# Fitting a nanobody to an I42 family protease inhibitor

Let's begin with a valine. It sat on a strand of our target, a protease inhibitor I42 family protein from an Acidobacteriota bacterium, and offered a binder both a greasy side chain and a backbone ready for hydrogen bonding.

The target: MNQDTGAKTQAEVSQADGEQNGPVIVVDKQFNNREIKVRKGGLFVVELEQLGSAGYEWVVSELDETSFEIVQVDTLEEPQPGDVTGAPVTRQWRIRAKKEGNPSIRFLHRRPWEGPEEASDRFELKVRILP

The starting nanobody: QVQLQESGGGLVQAGGSLRLSCAASGSITDDDIVTWYRQAPGKQREWVATMFEGGLLGYASSVEGRFTLSRDNAKNTVYLQMNSLKPEDTAVYYCNLIKDKIRYWGQGTQVTVSS

This is the structural model for those sequences.
């Protein structure tokens, strides 16, 4: 049973795993202050690149838990030739939209030991959650 | 360490089609994520399409309905079928694989769409 998924090219996953409505959209820093549309129950992905030197990381600073659920957070590494300090690292959030509306999610690029006013960068995504 | 090899790029007239291939040196399993990005000269890299774990698909709005991802597990290859190509699709297209939280990049293949 463990190898019967080969060669299948169609993705009917939206019905296989609960309420997945439509293709999953991936956004990056270029979507700052822009709007995406997602159906209720749908997933979307936020990817933000961070420079790991000096301890900065992207974190969620504002998220309405009635509107969104963070399903998974990953920090992705890239193979580097030799020991290169400051190589980029991508933080990726998978987020489920839960409730119709036009909420926003806000992120900060900050050191964990500093307050939010010390953040080096900010990212805001507007999400139109459709019925 | 996984190596990725893109192929299928080239010069095509507007309205034409190309199929890009991304072949991996190791196995691609249903737990892996394969993404196409593109980068035009002087622009930032842009997300194009992703095949997530279990075959979930995502497309950028600029390509939805024109581009289609598919997969051949026996060949460890993912394809990007590009139809109704426009000059603004001109870019170097990069394959990207996420395996075990490590992101691997191919070297890219040039796609040029003439008007």
């Amino acid at each position: 049973m463990n190898q019967d998924t080969g060669a299948k090219t169609q993705a009917e996953v939206s019905q296989a795993d609960g309420e997945q409505n439509g293709p999953v959209i991936v956004v990056d820093k270029q979507f700052n202050n822009r709007e995406i549309k997602v159906r209720k129950g749908g997933l979307f992905v936020v990817e933000l690149e961070q420079l790991g030197s000096a301890g900065y990381e992207w974190v969620v600073s504002e998220l309405d838990e009635t509107s969104f659920e963070i399903v998974q957070v990953d920090t992705l590494e890239e193979p580097q030739p030799g020991d290169v300090t400051g190589a980029p690292v991508t933080r990726q959030w998978r987020i489920r939209a839960k409730k119709e509306g036009n909420p926003s999610i806000r992120f900060l690029h900050r050191r964990p030991w500093e307050g939010p006013e010390e953040a080096s960068d900010r990212f805001e995504l507007k999400v139109r959650i459709l019925p | 360490q996984v190596q990725l090899q893109e192929s299928g790029g080239g010069l095509v007239q507007a309205g034409g089609s190309l199929r890009l291939s991304c072949a991996a040196s190791g196995s691609i399993t249903d737990d892996d994520i394969v993404t196409w990005y593109r980068q035009a000269p002087g622009k930032q890299r842009e997300w194009v399409a992703t095949m997530f774990e279990g075959g979930l698909l995502g497309y950028a709005s600029s390509v939805e309905g024109r581009f289609t991802l598919s997969r051949d597990n026996a060949k460890n290859t993912v394809y990007l079928q590009m139809n109704s190509l426009k000059p603004e699709d001109t870019a170097v297209y990069y394959c990207n694989l996420i395996k075990d939280k490590i992101r691997y990049w191919g070297q890219g293949t040039q796609v040029t769409v003439s008007s």

Every structure and binding effect here was computed, not measured. Numbering runs sequentially along each chain, without an antibody scheme.

That valine was target Val24, and the nanobody's CDR2 loop gathered around it. CDR3 followed the target's acidic stretch from Asp74 to Pro79, with framework residues filling out the interface. Each step made replacements in the working design, meaning the best nanobody so far, and only improvements were carried forward.

## 1. Positions 52, 101, 102 and 103

The first step put tryptophan in place of Phe52, valine in place of Ile102, and leucine in place of both Lys101 and Arg103. Phe52 had rested on target Val24, Val26 and Val45, and Ile102 on target Pro79. Lys101 and Arg103 had formed salt bridges to target Asp74 and Glu47, respectively.

Here was the call: predicted binding was sharply down. No reliable pose emerged. Added bulk or lost charge pairing could have been responsible.

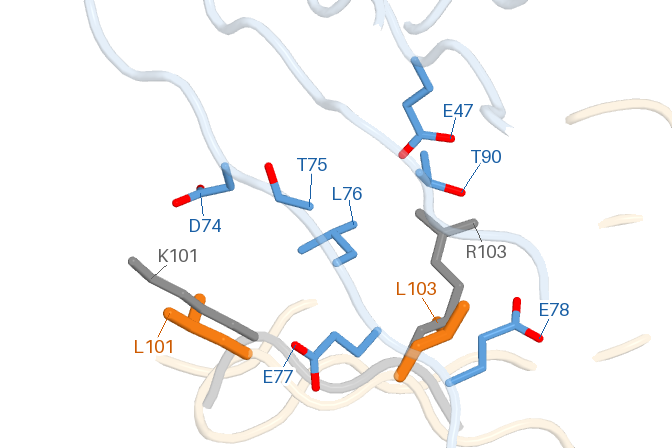
Leucines in place of Lys101 and Arg103, overlaid on the earlier pose near target Glu47 and Asp74, with old side chains gray, new ones orange and target residues blue. Only one of the repeated predictions is pictured each time, with dashes for its possible hydrogen bonds; a bond that most other predictions lack is treated as absent in the text.

## 2. Positions 52, 54, 101 and 104

Next came asparagine in place of Phe52, lysine in place of Gly54, arginine in place of Lys101 and serine in place of Tyr104. Gly54 had no steady partner; the others had met the target's valines, Asp74 and Pro79.

This variant was predicted to bind far worse than the working design. It found no convincing pose, perhaps because polar side chains had displaced aromatic packing in both loops.

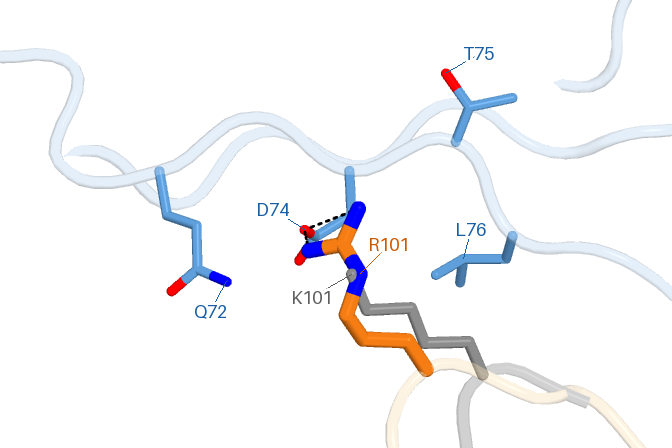
Arginine in place of Lys101, near target Asp74 and Leu76.

## 3. Position 56

This step put valine in place of Leu56, which had leaned on target Val24.

Modelled affinity about equalled that of the working design. The pose shifted, and the new valine only grazed target Ser14 and Val24, so close packing here seemed dispensable.

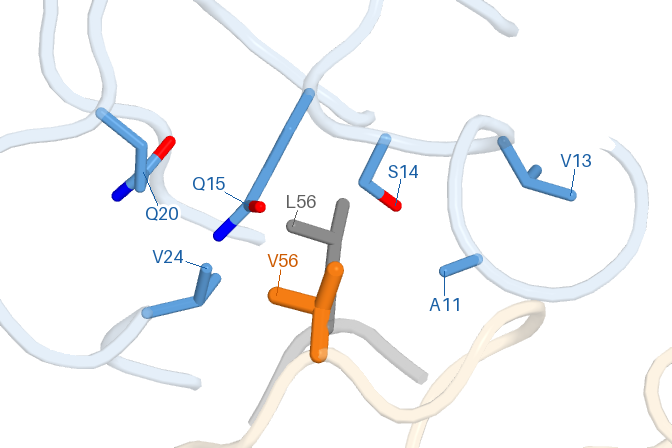
Valine in place of Leu56, near target Ser14 and Val24.

## 4. Positions 33, 55, 56 and 103

Valine in place of Leu56 returned, with lysine in place of both Ile33 and Gly55, and histidine in place of Arg103. Ile33, in CDR1, had brushed target Arg94, Gly55 lacked a steady contact, and Arg103 had engaged target Glu47, Glu77 and Glu78.

With these introduced, computed binding was greatly weakened, and the pose became uncertain. Histidine, usually uncharged, may have been a poor partner for the glutamates, though the lysines could also have hurt.

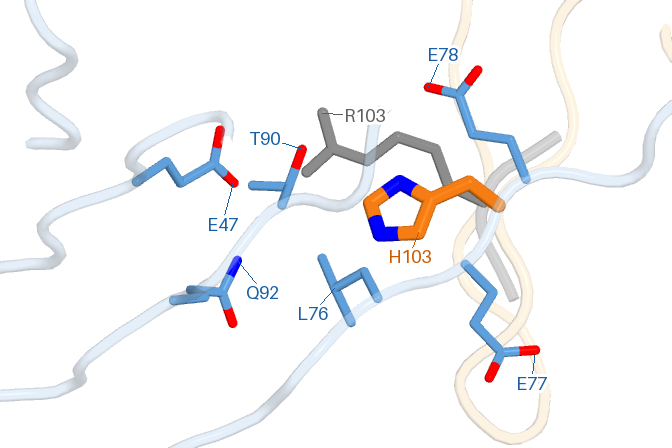
Histidine in place of Arg103, overlaid on the earlier pose near target Glu47 and Glu78.

## 5. Position 58

Now consider phenylalanine in place of Gly58, a CDR2 residue that had lightly touched target Pro23 and Val24.

The call was a steep fall in predicted binding. No dependable pose remained; there was probably no room for a ring so near the target strand.

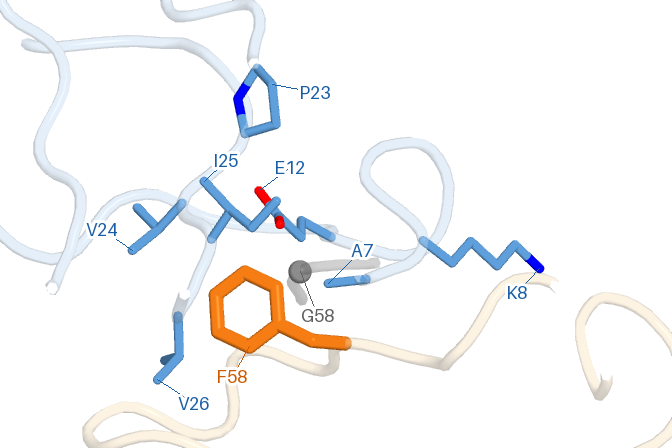
Phenylalanine in place of Gly58, near target Pro23 and Val24.

## 6. Position 57

Next door came phenylalanine in place of Leu57, whose backbone had hydrogen-bonded to that of target Val24.

The variant was modelled as about as good a binder as the working design. The bond survived a shift in pose, presumably because it did not involve the side chain.

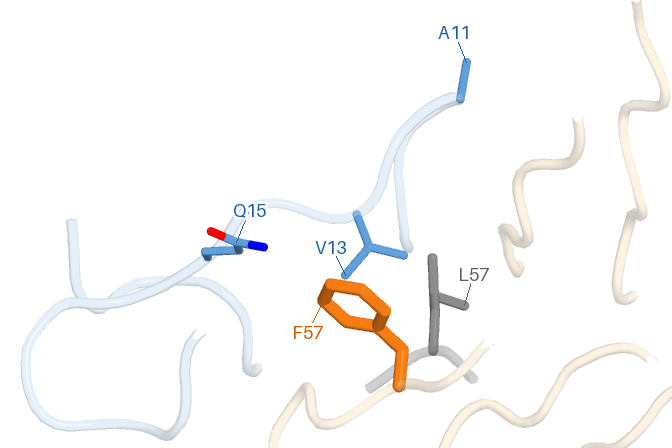
Phenylalanine in place of Leu57, near target Ala11, Val13 and Gln15.

## 7. Position 58

Back beside target Pro23 and Val24, this step put alanine in place of Gly58.

Expected affinity trailed far behind the working design's, with no trustworthy pose. Even a methyl group was too much, suggesting either a very tight space or a backbone shape that needed glycine.

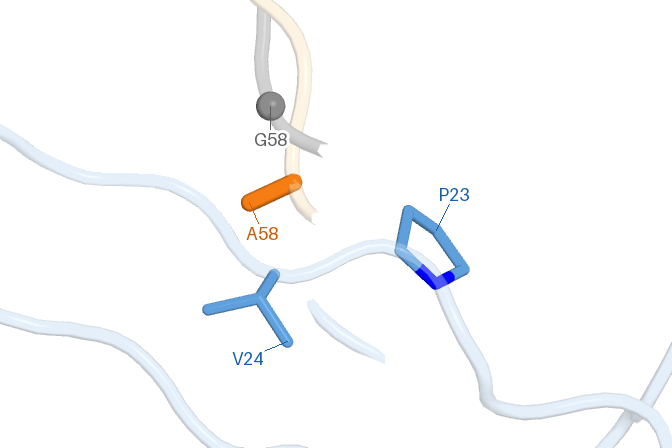
Alanine in place of Gly58, near target Pro23 and Val24.

## 8. Position 30

In CDR1 came threonine in place of Asp30, which had no lasting target contact.

This left predicted binding essentially unchanged. The pose moved, but threonine found no partner either, which likely explained the indifference.

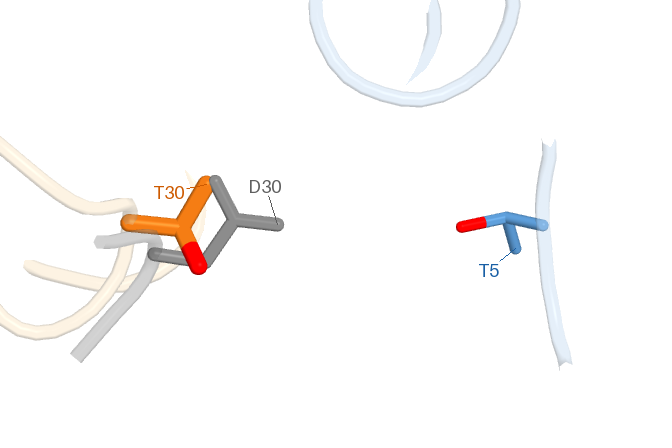
Threonine in place of Asp30, near target Thr5.

## 9. Position 52

Then came glycine in place of Phe52, the ring lying across the target's valines.

Here the call was that modelled binding went down. Glycine made no steady contact, although binder Thr50 reached target Val26 in the shifted pose. The hydrophobic patch apparently needed more cover than that.

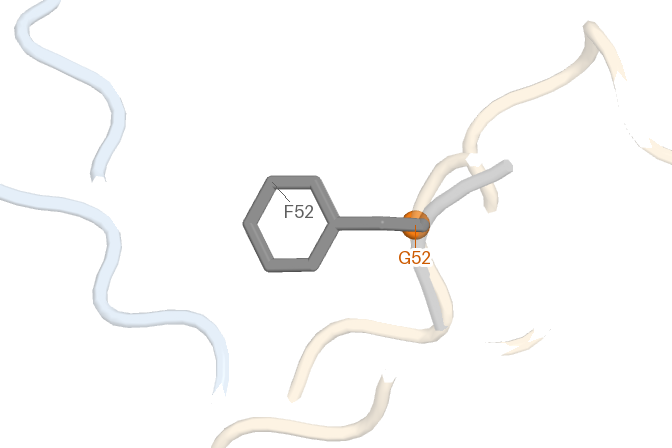
Glycine in place of Phe52, with the old binder overlaid on the new pose and no target residue close enough to draw.

## 10. Positions 30, 57, 58 and 102

This step put lysine in place of both Asp30 and Gly58, alanine in place of Leu57 and asparagine in place of Ile102. Leu57 and Gly58 had adjoined target Val24, and Ile102 target Pro79.

The prediction was a much poorer binder than the working design, with no credible pose. Losing Gly58 may have sufficed, given steps 5 and 7.

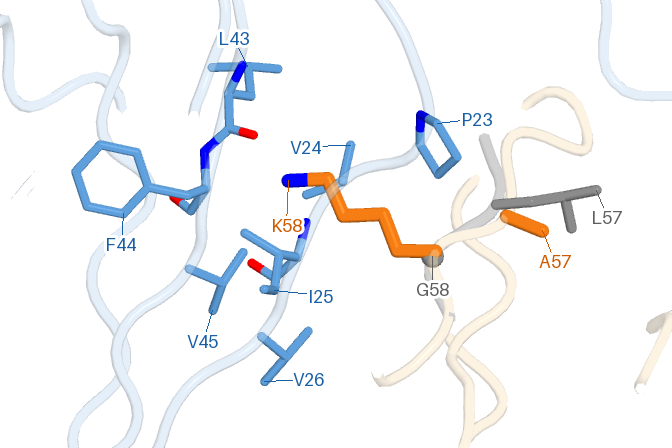
Alanine in place of Leu57 and lysine in place of Gly58, overlaid on the earlier pose near target Pro23 through Val26.

## 11. Positions 30, 52, 57 and 104

Next were leucine in place of Asp30, tyrosine in place of Phe52, valine in place of Leu57 and asparagine in place of Tyr104. The CDR2 pair had contacted target Val24, and Tyr104 target Pro79.

Computed affinity fell far short of the working design's, and the pose was unresolved. A hydroxyl among the valines, or the ring lost from position 104, might have been costly.

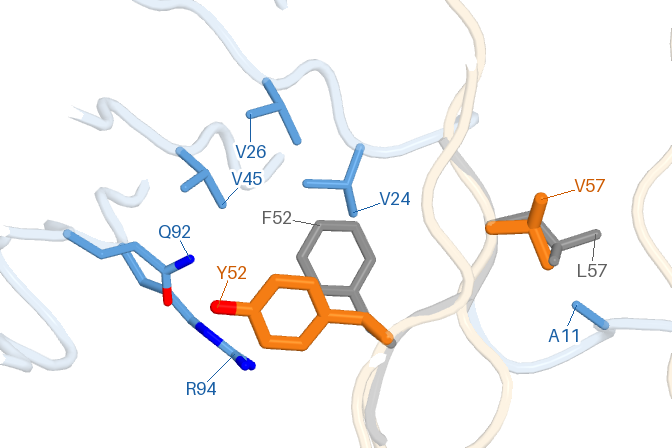
Tyrosine in place of Phe52 and valine in place of Leu57, overlaid on the earlier pose near target Val24, Val26 and Val45.

## 12. Positions 30, 53, 55 and 59

Here we had threonine in place of Asp30, asparagine in place of Glu53, alanine in place of Gly55 and arginine in place of Tyr59. Glu53 had formed a salt bridge with target Arg94, and Tyr59 had skimmed target Pro23 and Val24.

Together they severely weakened predicted binding. With no firm pose, contacts could not tell us why.

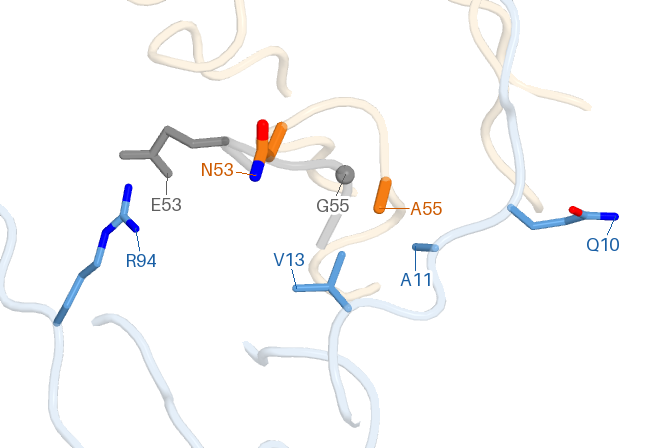
Asparagine in place of Glu53 and alanine in place of Gly55, overlaid on the earlier pose near target Val13 and Arg94.

## 13. Position 102

In CDR3 came serine in place of Ile102, which had lain against target Pro79.

The call for predicted binding was flat, so the starting nanobody remained the working design. Serine still met the proline, suggesting that a large hydrophobic group was unnecessary.

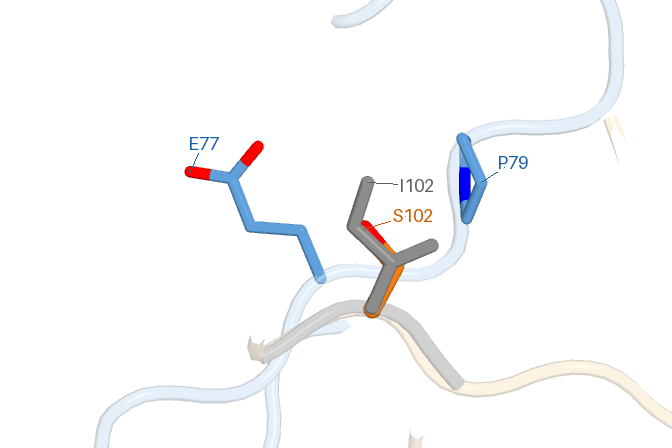
Serine in place of Ile102, near target Glu77 and Pro79.

## 14. Position 52

This step put leucine in place of Phe52, over target Val24, Val26 and Val45.

The variant was predicted to be a better binder, and it became the working design. In a shifted pose, leucine kept target Val24 and Val45, while binder Thr50 took up target Val26. Glycine had gained that Thr50 contact too, so leucine's own compact hydrophobic fit was the likelier reason.

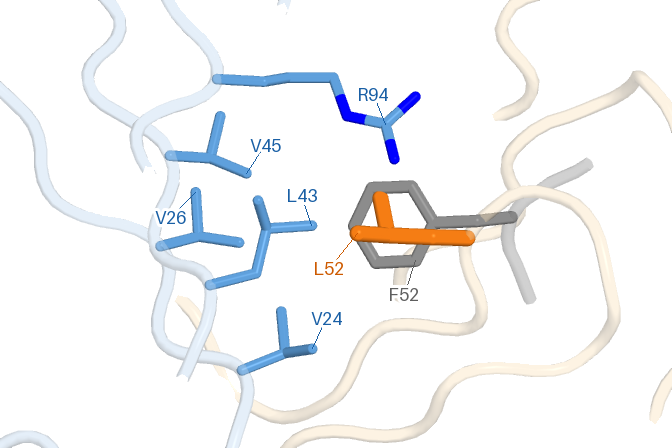
Leucine in place of Phe52, near target Val24, Val26 and Val45.

## 15. Positions 30, 55, 58 and 59

Onto that design went glutamate in place of Asp30, lysine in place of Gly55, proline in place of Gly58 and isoleucine in place of Tyr59. Asp30 had sat near the target's like-charged Glu12, while Gly58 and Tyr59 had grazed target Val24.

Modelled affinity lagged far behind the working design's. No reliable pose appeared, and losing Gly58 was again a plausible cause.

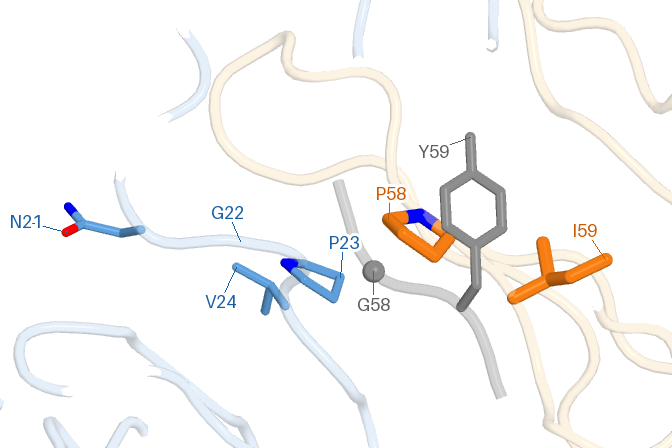
Proline in place of Gly58 and isoleucine in place of Tyr59, near target Pro23 and Val24.

## 16. Positions 33, 53, 101 and 102

Next came threonine in place of Ile33, asparagine in place of Glu53, leucine in place of Lys101 and valine in place of Ile102. Ile33 had brushed target Gln92, Glu53 and Lys101 had paired with target Arg94 and Asp74, and Ile102 had met target Pro79.

With these introduced, predicted binding improved, and all four were carried forward. The pose shifted: Asn53 hydrogen-bonded to target Arg94, which Leu52 now pressed against and Thr33 grazed, while binder Thr50 left target Val26. Leu101 lay against target Asp74 and Leu76, keeping its backbone bond to target Glu77, and Val102 stayed on the proline. Extra packing may have outweighed the lost salt bridges, but no replacement could be credited alone.

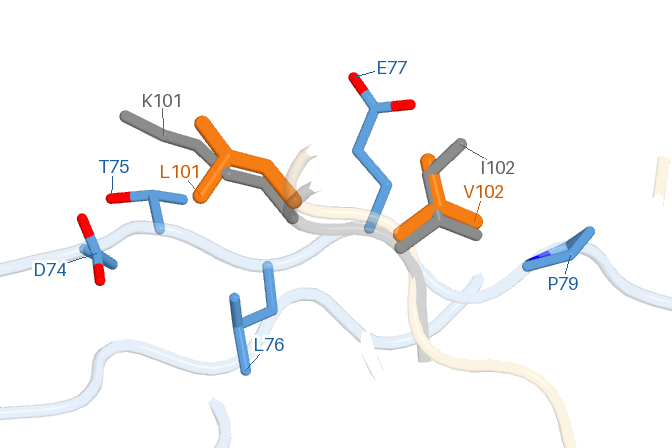
Leucine in place of Lys101 and valine in place of Ile102, near target Asp74, Leu76 and Pro79.

## 17. Position 56

Then came proline in place of Leu56, which had still rested on target Val24.

The call was a large drop in computed binding. The pose moved, proline held no steady contact, and binder Leu52 lost target Val24 as well. Since valine had been tolerated, proline's constrained backbone probably distorted CDR2.

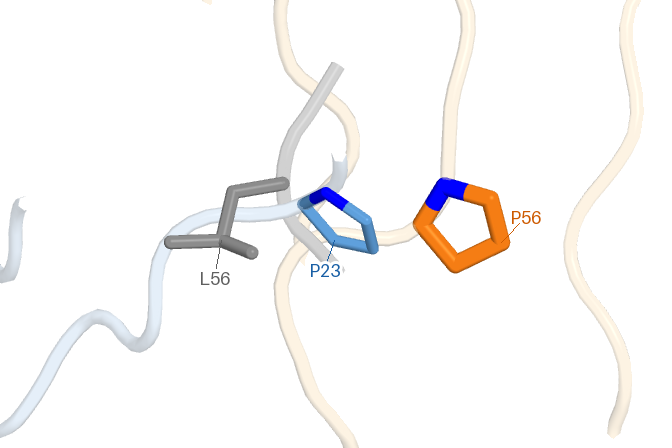
Proline in place of Leu56 near target Pro23, with the old binder overlaid on the new pose.

## 18. Positions 30, 52, 56 and 101

Proline in place of Leu56 returned, with serine in place of Asp30, phenylalanine in place of Leu52 and asparagine in place of Leu101. Leu52 had covered target Val24, Val45 and Arg94, and Leu101 target Asp74 and Leu76.

This was predicted to be a far worse binder than the working design. In the altered pose, Phe52 covered the valines but missed target Arg94, Pro56 only skimmed target Gly18 and Val24, and Asn101 lost target Asp74. The proline alone could have explained the decline.

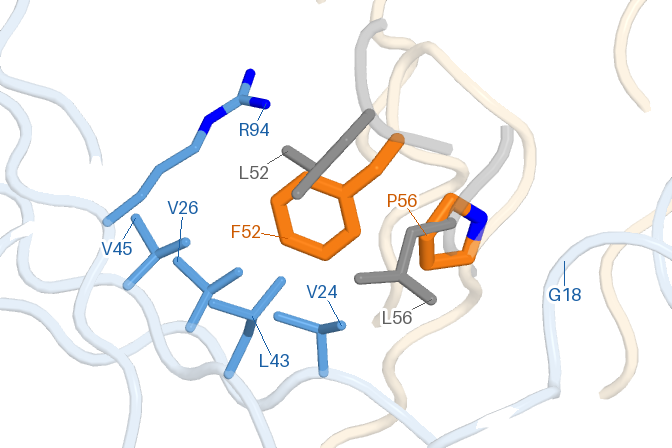
Phenylalanine in place of Leu52 and proline in place of Leu56, near target Gly18, Val24 and Val45.

## What this target wanted

The best design came from step 16 and was predicted to bind far better than the start. It carried Thr33, Leu52, Asn53, Leu101 and Val102.

Its sequence: QVQLQESGGGLVQAGGSLRLSCAASGSITDDDTVTWYRQAPGKQREWVATMLNGGLLGYASSVEGRFTLSRDNAKNTVYLQMNSLKPEDTAVYYCNLIKDLVRYWGQGTQVTVSS

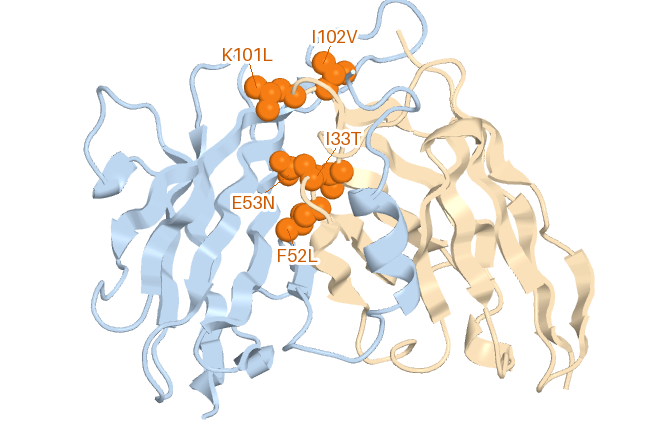
The final complex, with the target pale blue, the binder pale orange and side chains that differ from the start as orange spheres.

In CDR2, the predictions favored a medium hydrophobic side chain at position 52 over target Val24 and Val45, an aliphatic residue at 56, a backbone hydrogen bond from 57 and glycine at 58. A neutral hydrogen-bonding residue at 53 suited target Arg94, at least in combination.

In CDR3, the favored design set Ile98 and Leu101 against target Leu76, Arg103 against target Glu47, and Tyr104 and the tolerant position 102 against target Pro79, with backbone bonds to target Glu77. Binder Arg103 and Tyr104 were never replaced alone, and the framework contacts from Tyr37, Gln44, Arg45, Trp47 and Trp105 went untested.

Above all, the predictions argued against giving binder position 58 a side chain, putting proline at 56, or stripping the side chain from 52.